# A nanobody interface with a DUF493 protein

A tryptophan on a loop near the N terminus is the most distinctive residue of this site, which also takes in a helical face and several strand residues. The target is a DUF493 domain-containing protein from Gammaproteobacteria, possibly a single domain of it, and the binder is a 114-residue nanobody.

Target sequence: MHLNEELWEFPCEFPLKVMGPSEAPLQTIFGAIINKYLPEFDPSTLGIKKSRTGKHQSVTATLWVTDKKQVLGLYEDLAAHQENSSDISLVL

Starting nanobody: DVQLQESGGGLVQAGGSLRLSCAASGSIDSFIMLGWWRQAPGKEREFVARILFTGRTYLADSVKGRFTISIDSAENTLALQMNRLKPEDTAVYYCFAINKGEYWGQGTQVTVSS

This is the structural model for those sequences.
Amino acid sequence: MHLNEELWEFPCEFPLKVMGPSEAPLQTIFGAIINKYLPEFDPSTLGIKKSRTGKHQSVTATLWVTDKKQVLGLYEDLAAHQENSSDISLVL
Amino acid sequence: DVQLQESGGGLVQAGGSLRLSCAASGSIDSFIMLGWWRQAPGKEREFVARILFTGRTYLADSVKGRFTISIDSAENTLALQMNRLKPEDTAVYYCFAINKGEYWGQGTQVTVSS
Repeated sequence: MHLNEELWEFPCEFPLKVMGPSEAPLQTIFGAIINKYLPEFDPSTLGIKKSRTGKHQSVTATLWVTDKKQVLGLYEDLAAHQENSSDISLVL
Repeated sequence: DVQLQESGGGLVQAGGSLRLSCAASGSIDSFIMLGWWRQAPGKEREFVARILFTGRTYLADSVKGRFTISIDSAENTLALQMNRLKPEDTAVYYCFAINKGEYWGQGTQVTVSS
């Protein structure tokens, strides 16, 4: 599958969300991956929500991206983390 | 606005197979990620599988080895091949797609009888 670049106009706001168990260091993991591509991003601005039971959390960012490589790299790195640990259960 | 439409659901006996399809109104190659969720009666929605723009797939432990996710670019569809179905797979199955936001289908019912 090849991503069609004509549908993406940069720069833009890009919403990104990760979900995982409440005990996972999800804010730290997500923030570090974002900083790899957006070094000036402040991880303390991440929005954290817990599930009704408190067993799960979601961490949301709205990123200012200037290049499709940033978005592709973010999804690839998050997906790799999901595949290799139980800390990320879903990337959206 | 992107529209997603699932098809292929139905009633099947345990051990059987079904193939779900999700047709997109826009080019399926425009999405960074596509996948499937399901929701059984009285349960929370459950992740089933997703496929990235790179072609990499990831499936939930409960369906690994039985389900396969794929994209048919020529038919502009996302597919979920479901083999060795169990009563526990009974649910409404939703496709989703991601491109600067989330798009969801309306769902298709899969019922697995014992």

Computation, not measurement, supplies every structure here and every verdict on whether binding rises, falls or holds. Residues are numbered sequentially along each chain, without an antibody numbering scheme. All mutations are in the nanobody, and each mutant is built on and compared with the working design, the best one so far.

At the outset, CDR1 meets the target's N-terminal loop, with its Ile32 resting against target Trp8, Val71 and Tyr75. CDR2 lies along the helical face, where its Arg50 and Arg56 form salt bridges with target Glu83. CDR3 reaches target Trp8, Cys12, Phe14 and Leu92, while framework Trp37 and Phe47 cover target Leu90.

## The helical face and the N-terminal loop

Leu52Arg, in CDR2, is predicted to weaken binding severely. The leucine only grazes target Met1, Tyr75 and Ala79, yet with arginine no reliable complex emerges. A long, charged side chain may be hard to accommodate among these largely nonpolar neighbors. Leu52 stays.

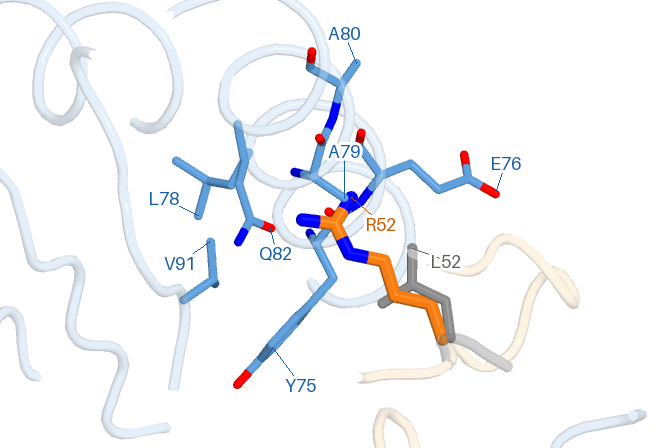
Leu52Arg is laid onto the earlier pose near target Tyr75, Glu76 and Ala79, with the old side chain gray, the new one orange and target residues blue. Each close-up shows one of several predicted models, with close polar atoms joined by dashes; the text follows the consensus of the predictions, so the two can differ.

With Asn99Tyr, in CDR3, predicted binding is essentially unchanged. Like the asparagine, the tyrosine lies against target Trp8, and it adds a hydrogen bond to the backbone of target Leu7. However, nanobody Lys100 loses contact with target Phe14, which may offset the gain. The mutation is not kept.

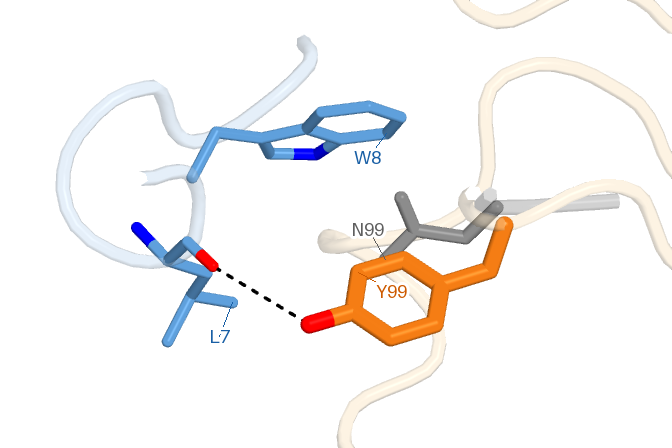
Asn99Tyr is shown with target Leu7 and Trp8.

Asp29Leu, in CDR1, is also computed to be about neutral. A backbone-to-backbone hydrogen bond with target Asn4 gives way to nonpolar contact with target Met1, and nanobody Ile32 slips off target Val71. The exchange appears roughly even, and Asp29 remains.

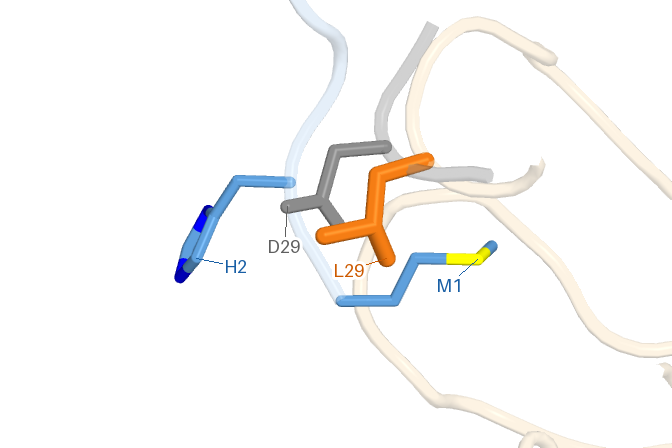
Asp29Leu is shown with target Met1 and His2.

The combination of Asp29Ser, Leu52Thr and Lys100Phe is computed to be highly unfavorable. Previously, position 29 bonds to target Asn4, Leu52 brushes the helix, and Lys100 rests against target Cys12 and Phe14. The mutant has no dependable placement, so its contacts cannot be read and no single mutation can be blamed. All three are discarded.

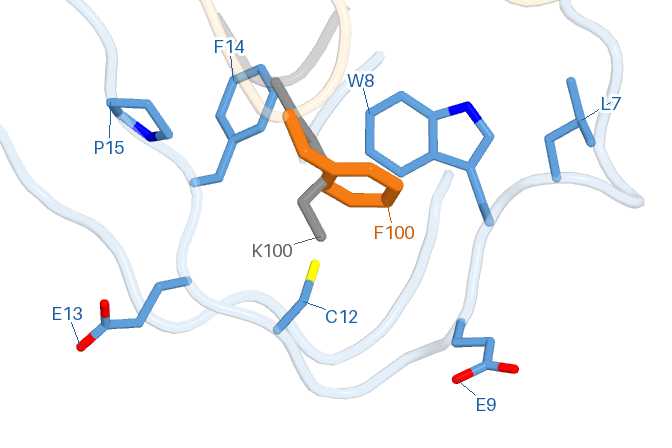
Lys100Phe is shown with target residues including Trp8, Cys12 and Phe14.

## Around target Tyr75, Gln82 and Glu83

Predicted binding is sharply reduced when Met33Tyr, Leu52Ile and Arg56Lys are made together. In the working design, Met33 of CDR1 lightly touches target Tyr75, Val91 and Leu92, Leu52 also borders Tyr75, and Arg56 pairs with target Glu83. The mutant cannot be docked with confidence. Added bulk, altered branching or a shorter cationic side chain could each be responsible, and none is adopted.

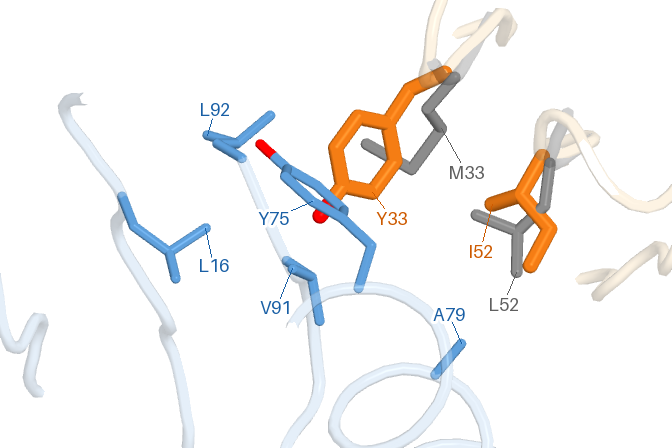
Met33Tyr and Leu52Ile are laid onto the earlier pose near target Tyr75, Ala79, Val91 and Leu92.

Tyr58Asn, in CDR2, is predicted to weaken binding greatly. The tyrosine lies against target Gln82 and Glu83, and without it the binding mode becomes uncertain. Although those partners are polar, they probably offer surface for a broad ring that a small amide cannot cover. Tyr58 is retained.

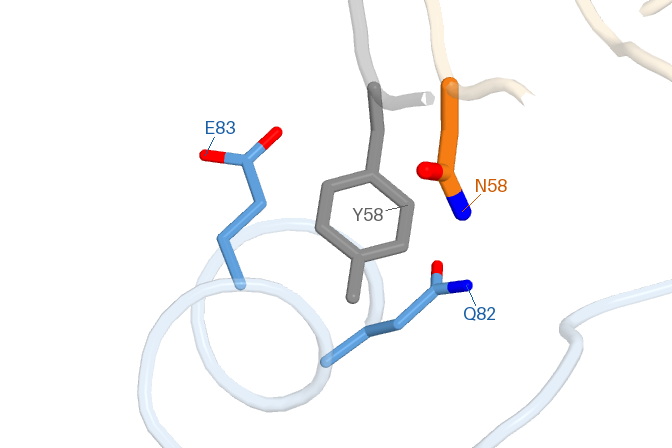
Tyr58Asn is shown with target Gln82 and Glu83.

On its own, Met33Ile is computed to be strongly unfavorable. The methionine's slight contacts with target Tyr75, Val91 and Leu92 do little to explain why the mutant lacks a credible complex. Possibly a flexible, unbranched chain fits between helix and strand, or supports CDR1, in a way that β-branched isoleucine cannot. Met33 stays.

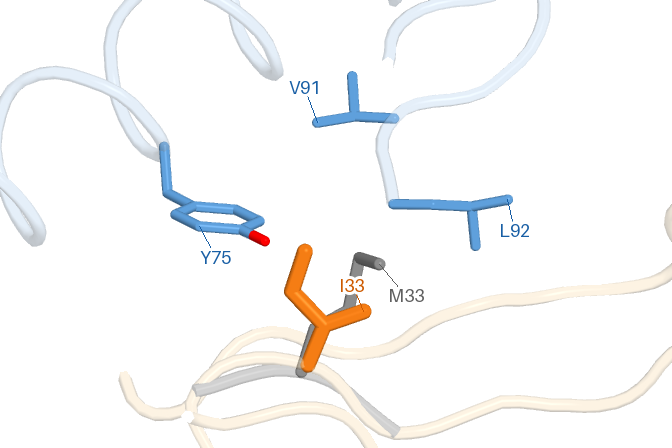
Met33Ile is laid onto the earlier pose beside target Tyr75, Val91 and Leu92.

## CDR1 and the region around target Trp8

Ile32Val leaves predicted binding about where it was. Isoleucine spans target Trp8, Val71 and Tyr75, whereas the shorter valine keeps only Tyr75, and nanobody Leu34 also loses target Met1. This hydrophobic patch seems to tolerate a slightly smaller occupant, but with no gain the working design keeps Ile32.

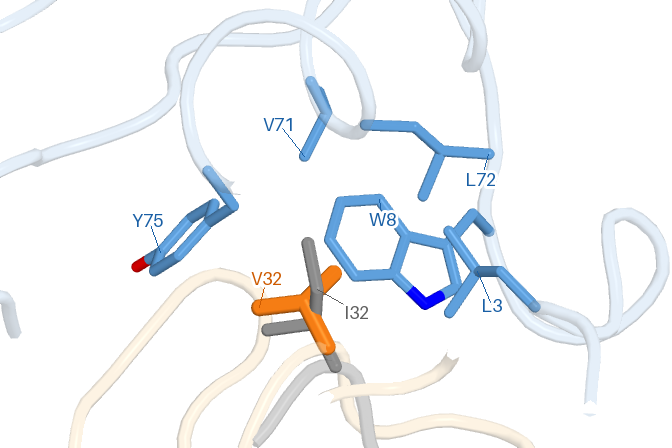
Ile32Val is shown with target Leu3, Trp8, Val71, Leu72 and Tyr75.

Together, Asp29Ser, Met33Ile and Lys100Phe are predicted to weaken binding drastically. The original residues meet the target at Asn4, around Tyr75, and at Cys12 and Phe14, respectively, but the mutant yields no trustworthy arrangement. Since Met33Ile alone has a similar effect, the result says little about the other two mutations. The set is dropped.

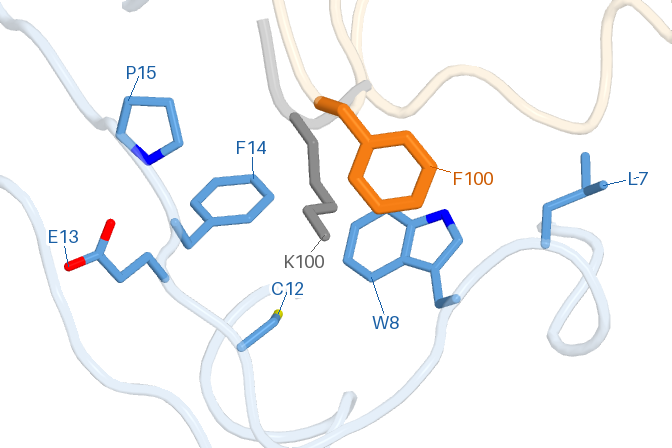
Lys100Phe is laid onto the earlier pose near target Trp8, Cys12 and Phe14.

With Ser30Trp, predicted binding is improved. The serine sits against target Leu7, while the tryptophan skims a wider stretch comprising target Leu3, Asn4, Leu7 and Trp8. Elsewhere, nanobody Glu102 gains contact with target Leu92, although Ile32 leaves target Val71 and Leu34 leaves target Met1. A large ring may shelter the loop's nonpolar side chains, but such light contacts explain the gain only in part. This mutant becomes the working design.

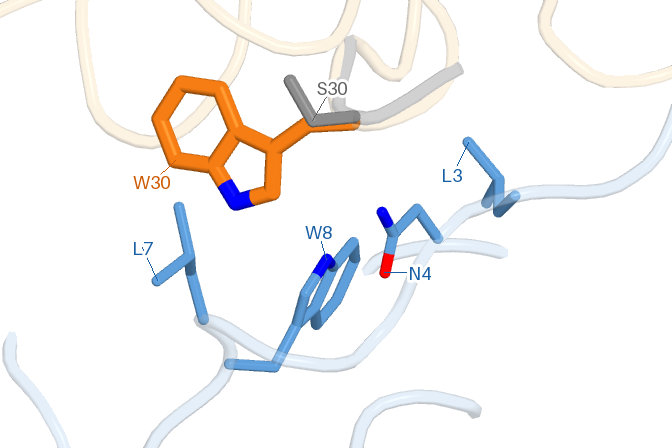
Ser30Trp is shown with target Leu3, Asn4, Leu7 and Trp8.

## CDR3 and the target's strands

Gly101Arg is computed to be unfavorable. The glycine just reaches target Pro15, and the arginine finds no lasting partner. Two contacts of the working design also disappear, those of nanobody Ile32 with target Phe14 and nanobody Ile98 with target Tyr75. Glycine's small size or backbone freedom may help CDR3 settle, and it is retained.

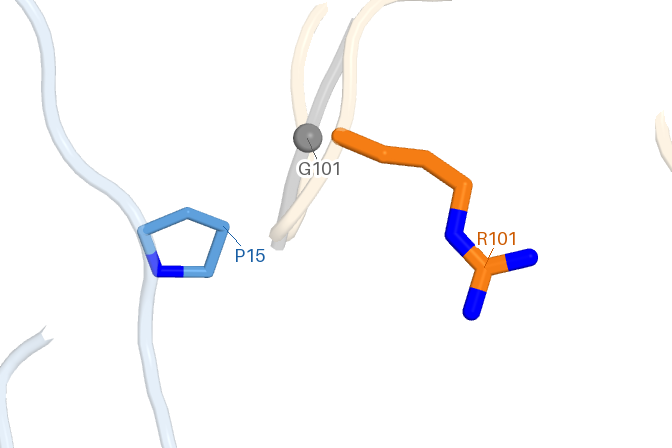
Gly101Arg is shown with target Pro15.

Ile98Val is predicted to strengthen binding. Both side chains contact target Tyr75 and Leu92, so the visible difference lies nearby: nanobody Phe96 now meets target Leu90, and nanobody Trp104 meets target Leu92. Removing a methyl group may let the nanobody sit closer to this hydrophobic strand. Val98 joins Trp30 in the working design.

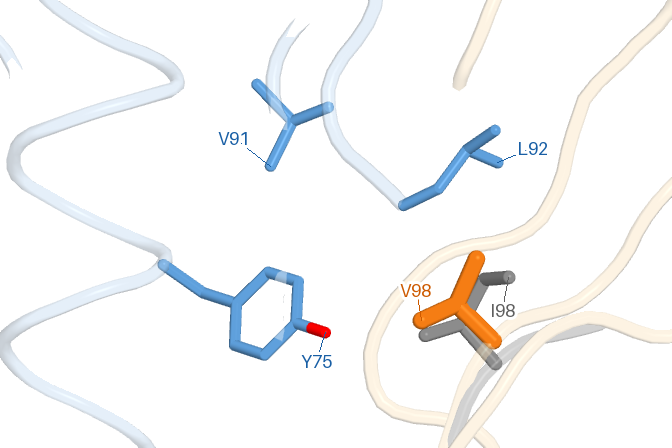
Ile98Val is shown with target Tyr75, Val91 and Leu92.

## From the N terminus across to the helix

Asp29Phe has no appreciable effect on predicted binding. The backbone hydrogen bond with target Asn4 persists, the new ring lies against target Met1, and nanobody Asn99 regains contact with target Trp8. As with leucine here, covering Met1 seems to add little, perhaps because a chain terminus is mobile. The working design keeps Asp29.

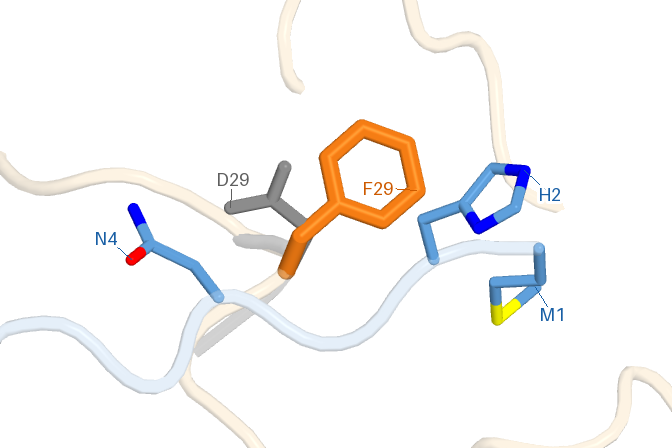
Asp29Phe is shown with target Met1, His2 and Asn4.

Combining Asp29Phe, Thr54Ser and Val98Arg is computed to be favorable. The nanobody shifts on the target, and position 29 exchanges its bond with target Asn4 for a faint contact with target Leu7. Where Thr54 of CDR2 only grazes target Glu76, serine forms a hydrogen bond with it. Position 98 moves from target Tyr75 and Leu92 to lie along target Phe14 and bond to the backbone of target Pro15. Arginine suits such a spot, having a nonpolar stem and a tip that donates hydrogen bonds.

In the shifted complex, nanobody Trp30, Phe31 and Ile32 gain contacts with target Leu3, Met1 and Val71, respectively. Nanobody Met33 loses target Val91, and Arg50 gives up both a bond to the backbone of target Ala79 and its salt bridge with target Glu83. Because Asp29Phe alone is neutral, the other two mutations are the likelier contributors, but neither is isolated. All three are carried forward.

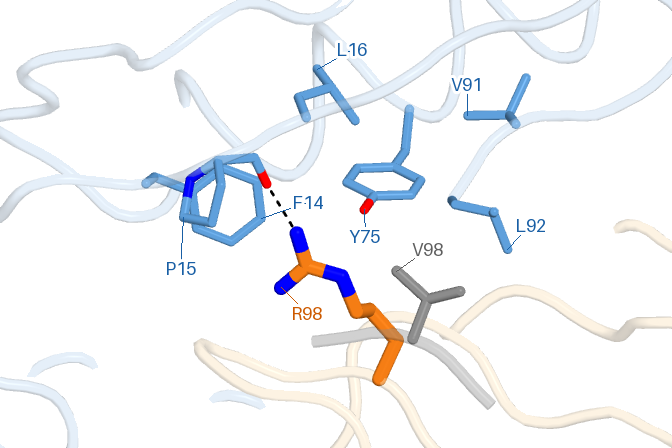
Val98Arg is shown with target residues including Phe14, Pro15, Tyr75 and Leu92.

Predicted binding is greatly reduced by Leu52Lys. The leucine now sits firmly against target Tyr75, and lysine leaves the complex without a well-defined geometry. As with arginine, placing a charge at this nonpolar contact may be too costly, even with target Glu76 close by. Leu52 is kept.

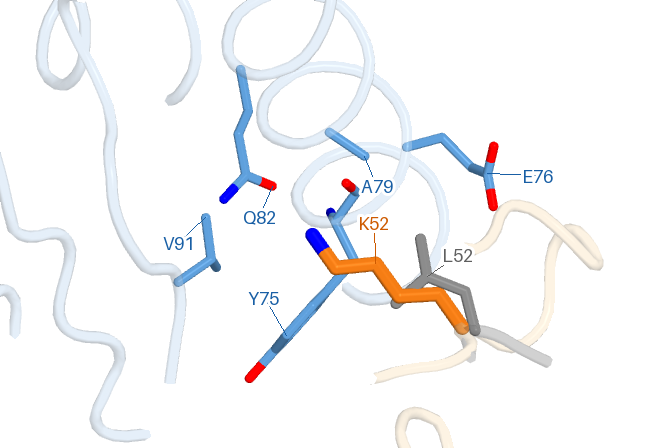
Leu52Lys is laid onto the earlier pose near target Tyr75, Glu76 and Ala79.

Phe53Ile, in CDR2, is predicted to strengthen binding. The phenylalanine presses against target Leu3 and Leu72, whereas isoleucine only brushes these and target Met1 and His2. Nanobody Ile32 now reaches target Leu72, Asn99 contacts target Trp8, and Trp30 gains a backbone hydrogen bond with that same tryptophan. Nanobody Trp30, Phe31 and Ile32 lose contact with target Leu3, Met1 and Phe14, respectively. The smaller side chain may give CDR1 room to settle more favorably, and the mutation is adopted.

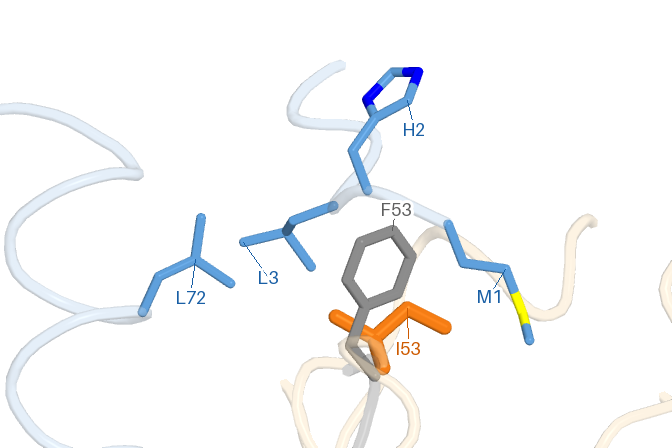
Phe53Ile is shown with target Met1, His2, Leu3 and Leu72.

## What the target asks of a binder

This last mutant is the best design overall, with a confidently modelled interface and predicted binding far better than at the start. It carries Asp29Phe, Ser30Trp, Phe53Ile, Thr54Ser and Ile98Arg.

Final nanobody: DVQLQESGGGLVQAGGSLRLSCAASGSIFWFIMLGWWRQAPGKEREFVARILISGRTYLADSVKGRFTISIDSAENTLALQMNRLKPEDTAVYYCFARNKGEYWGQGTQVTVSS

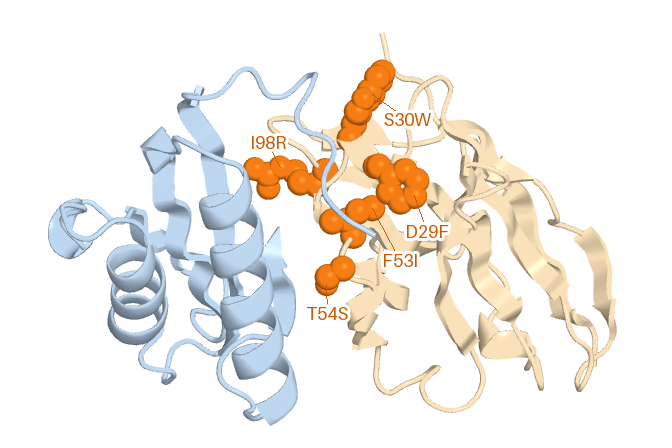
The final complex is shown with the target pale blue, the nanobody pale orange and the side chains that differ from the start as orange spheres.

The predictions favor a hydrophobic center around target Tyr75, met by nanobody Ile32, Met33 and Leu52. Ile32 also reaches target Leu3, Trp8, Val71 and Leu72, although valine is tolerated there in the starting design. Along the N-terminal loop they favor a large aromatic at position 30, with nanobody Asn99 and Lys100 also against target Trp8. Position 29 is permissive, and its final bond to target Asn4 uses only the backbone. At position 53, isoleucine is preferred to a ring.

The polar side of the helix is matched by hydrogen-bond donors and positive charge. Nanobody Ser54 bonds to target Glu76, Arg56 forms salt bridges with target Glu76 and Glu83, and Arg50 bonds to target Gln82, which the ring of Tyr58 covers. On the strands, framework Trp37 and Phe47 shield target Leu90. Position 98 does better with valine than isoleucine and, in the shifted complex, holds an arginine that bonds to the backbone of target Pro15 and Leu92.

The predictions argue against positive charge at position 52, isoleucine in place of Met33, a small amide in place of Tyr58, and arginine in place of Gly101. Positions 33 and 52 deserve particular care: their starting contacts look slight, yet every mutant that alters either is computed to be far less favorable.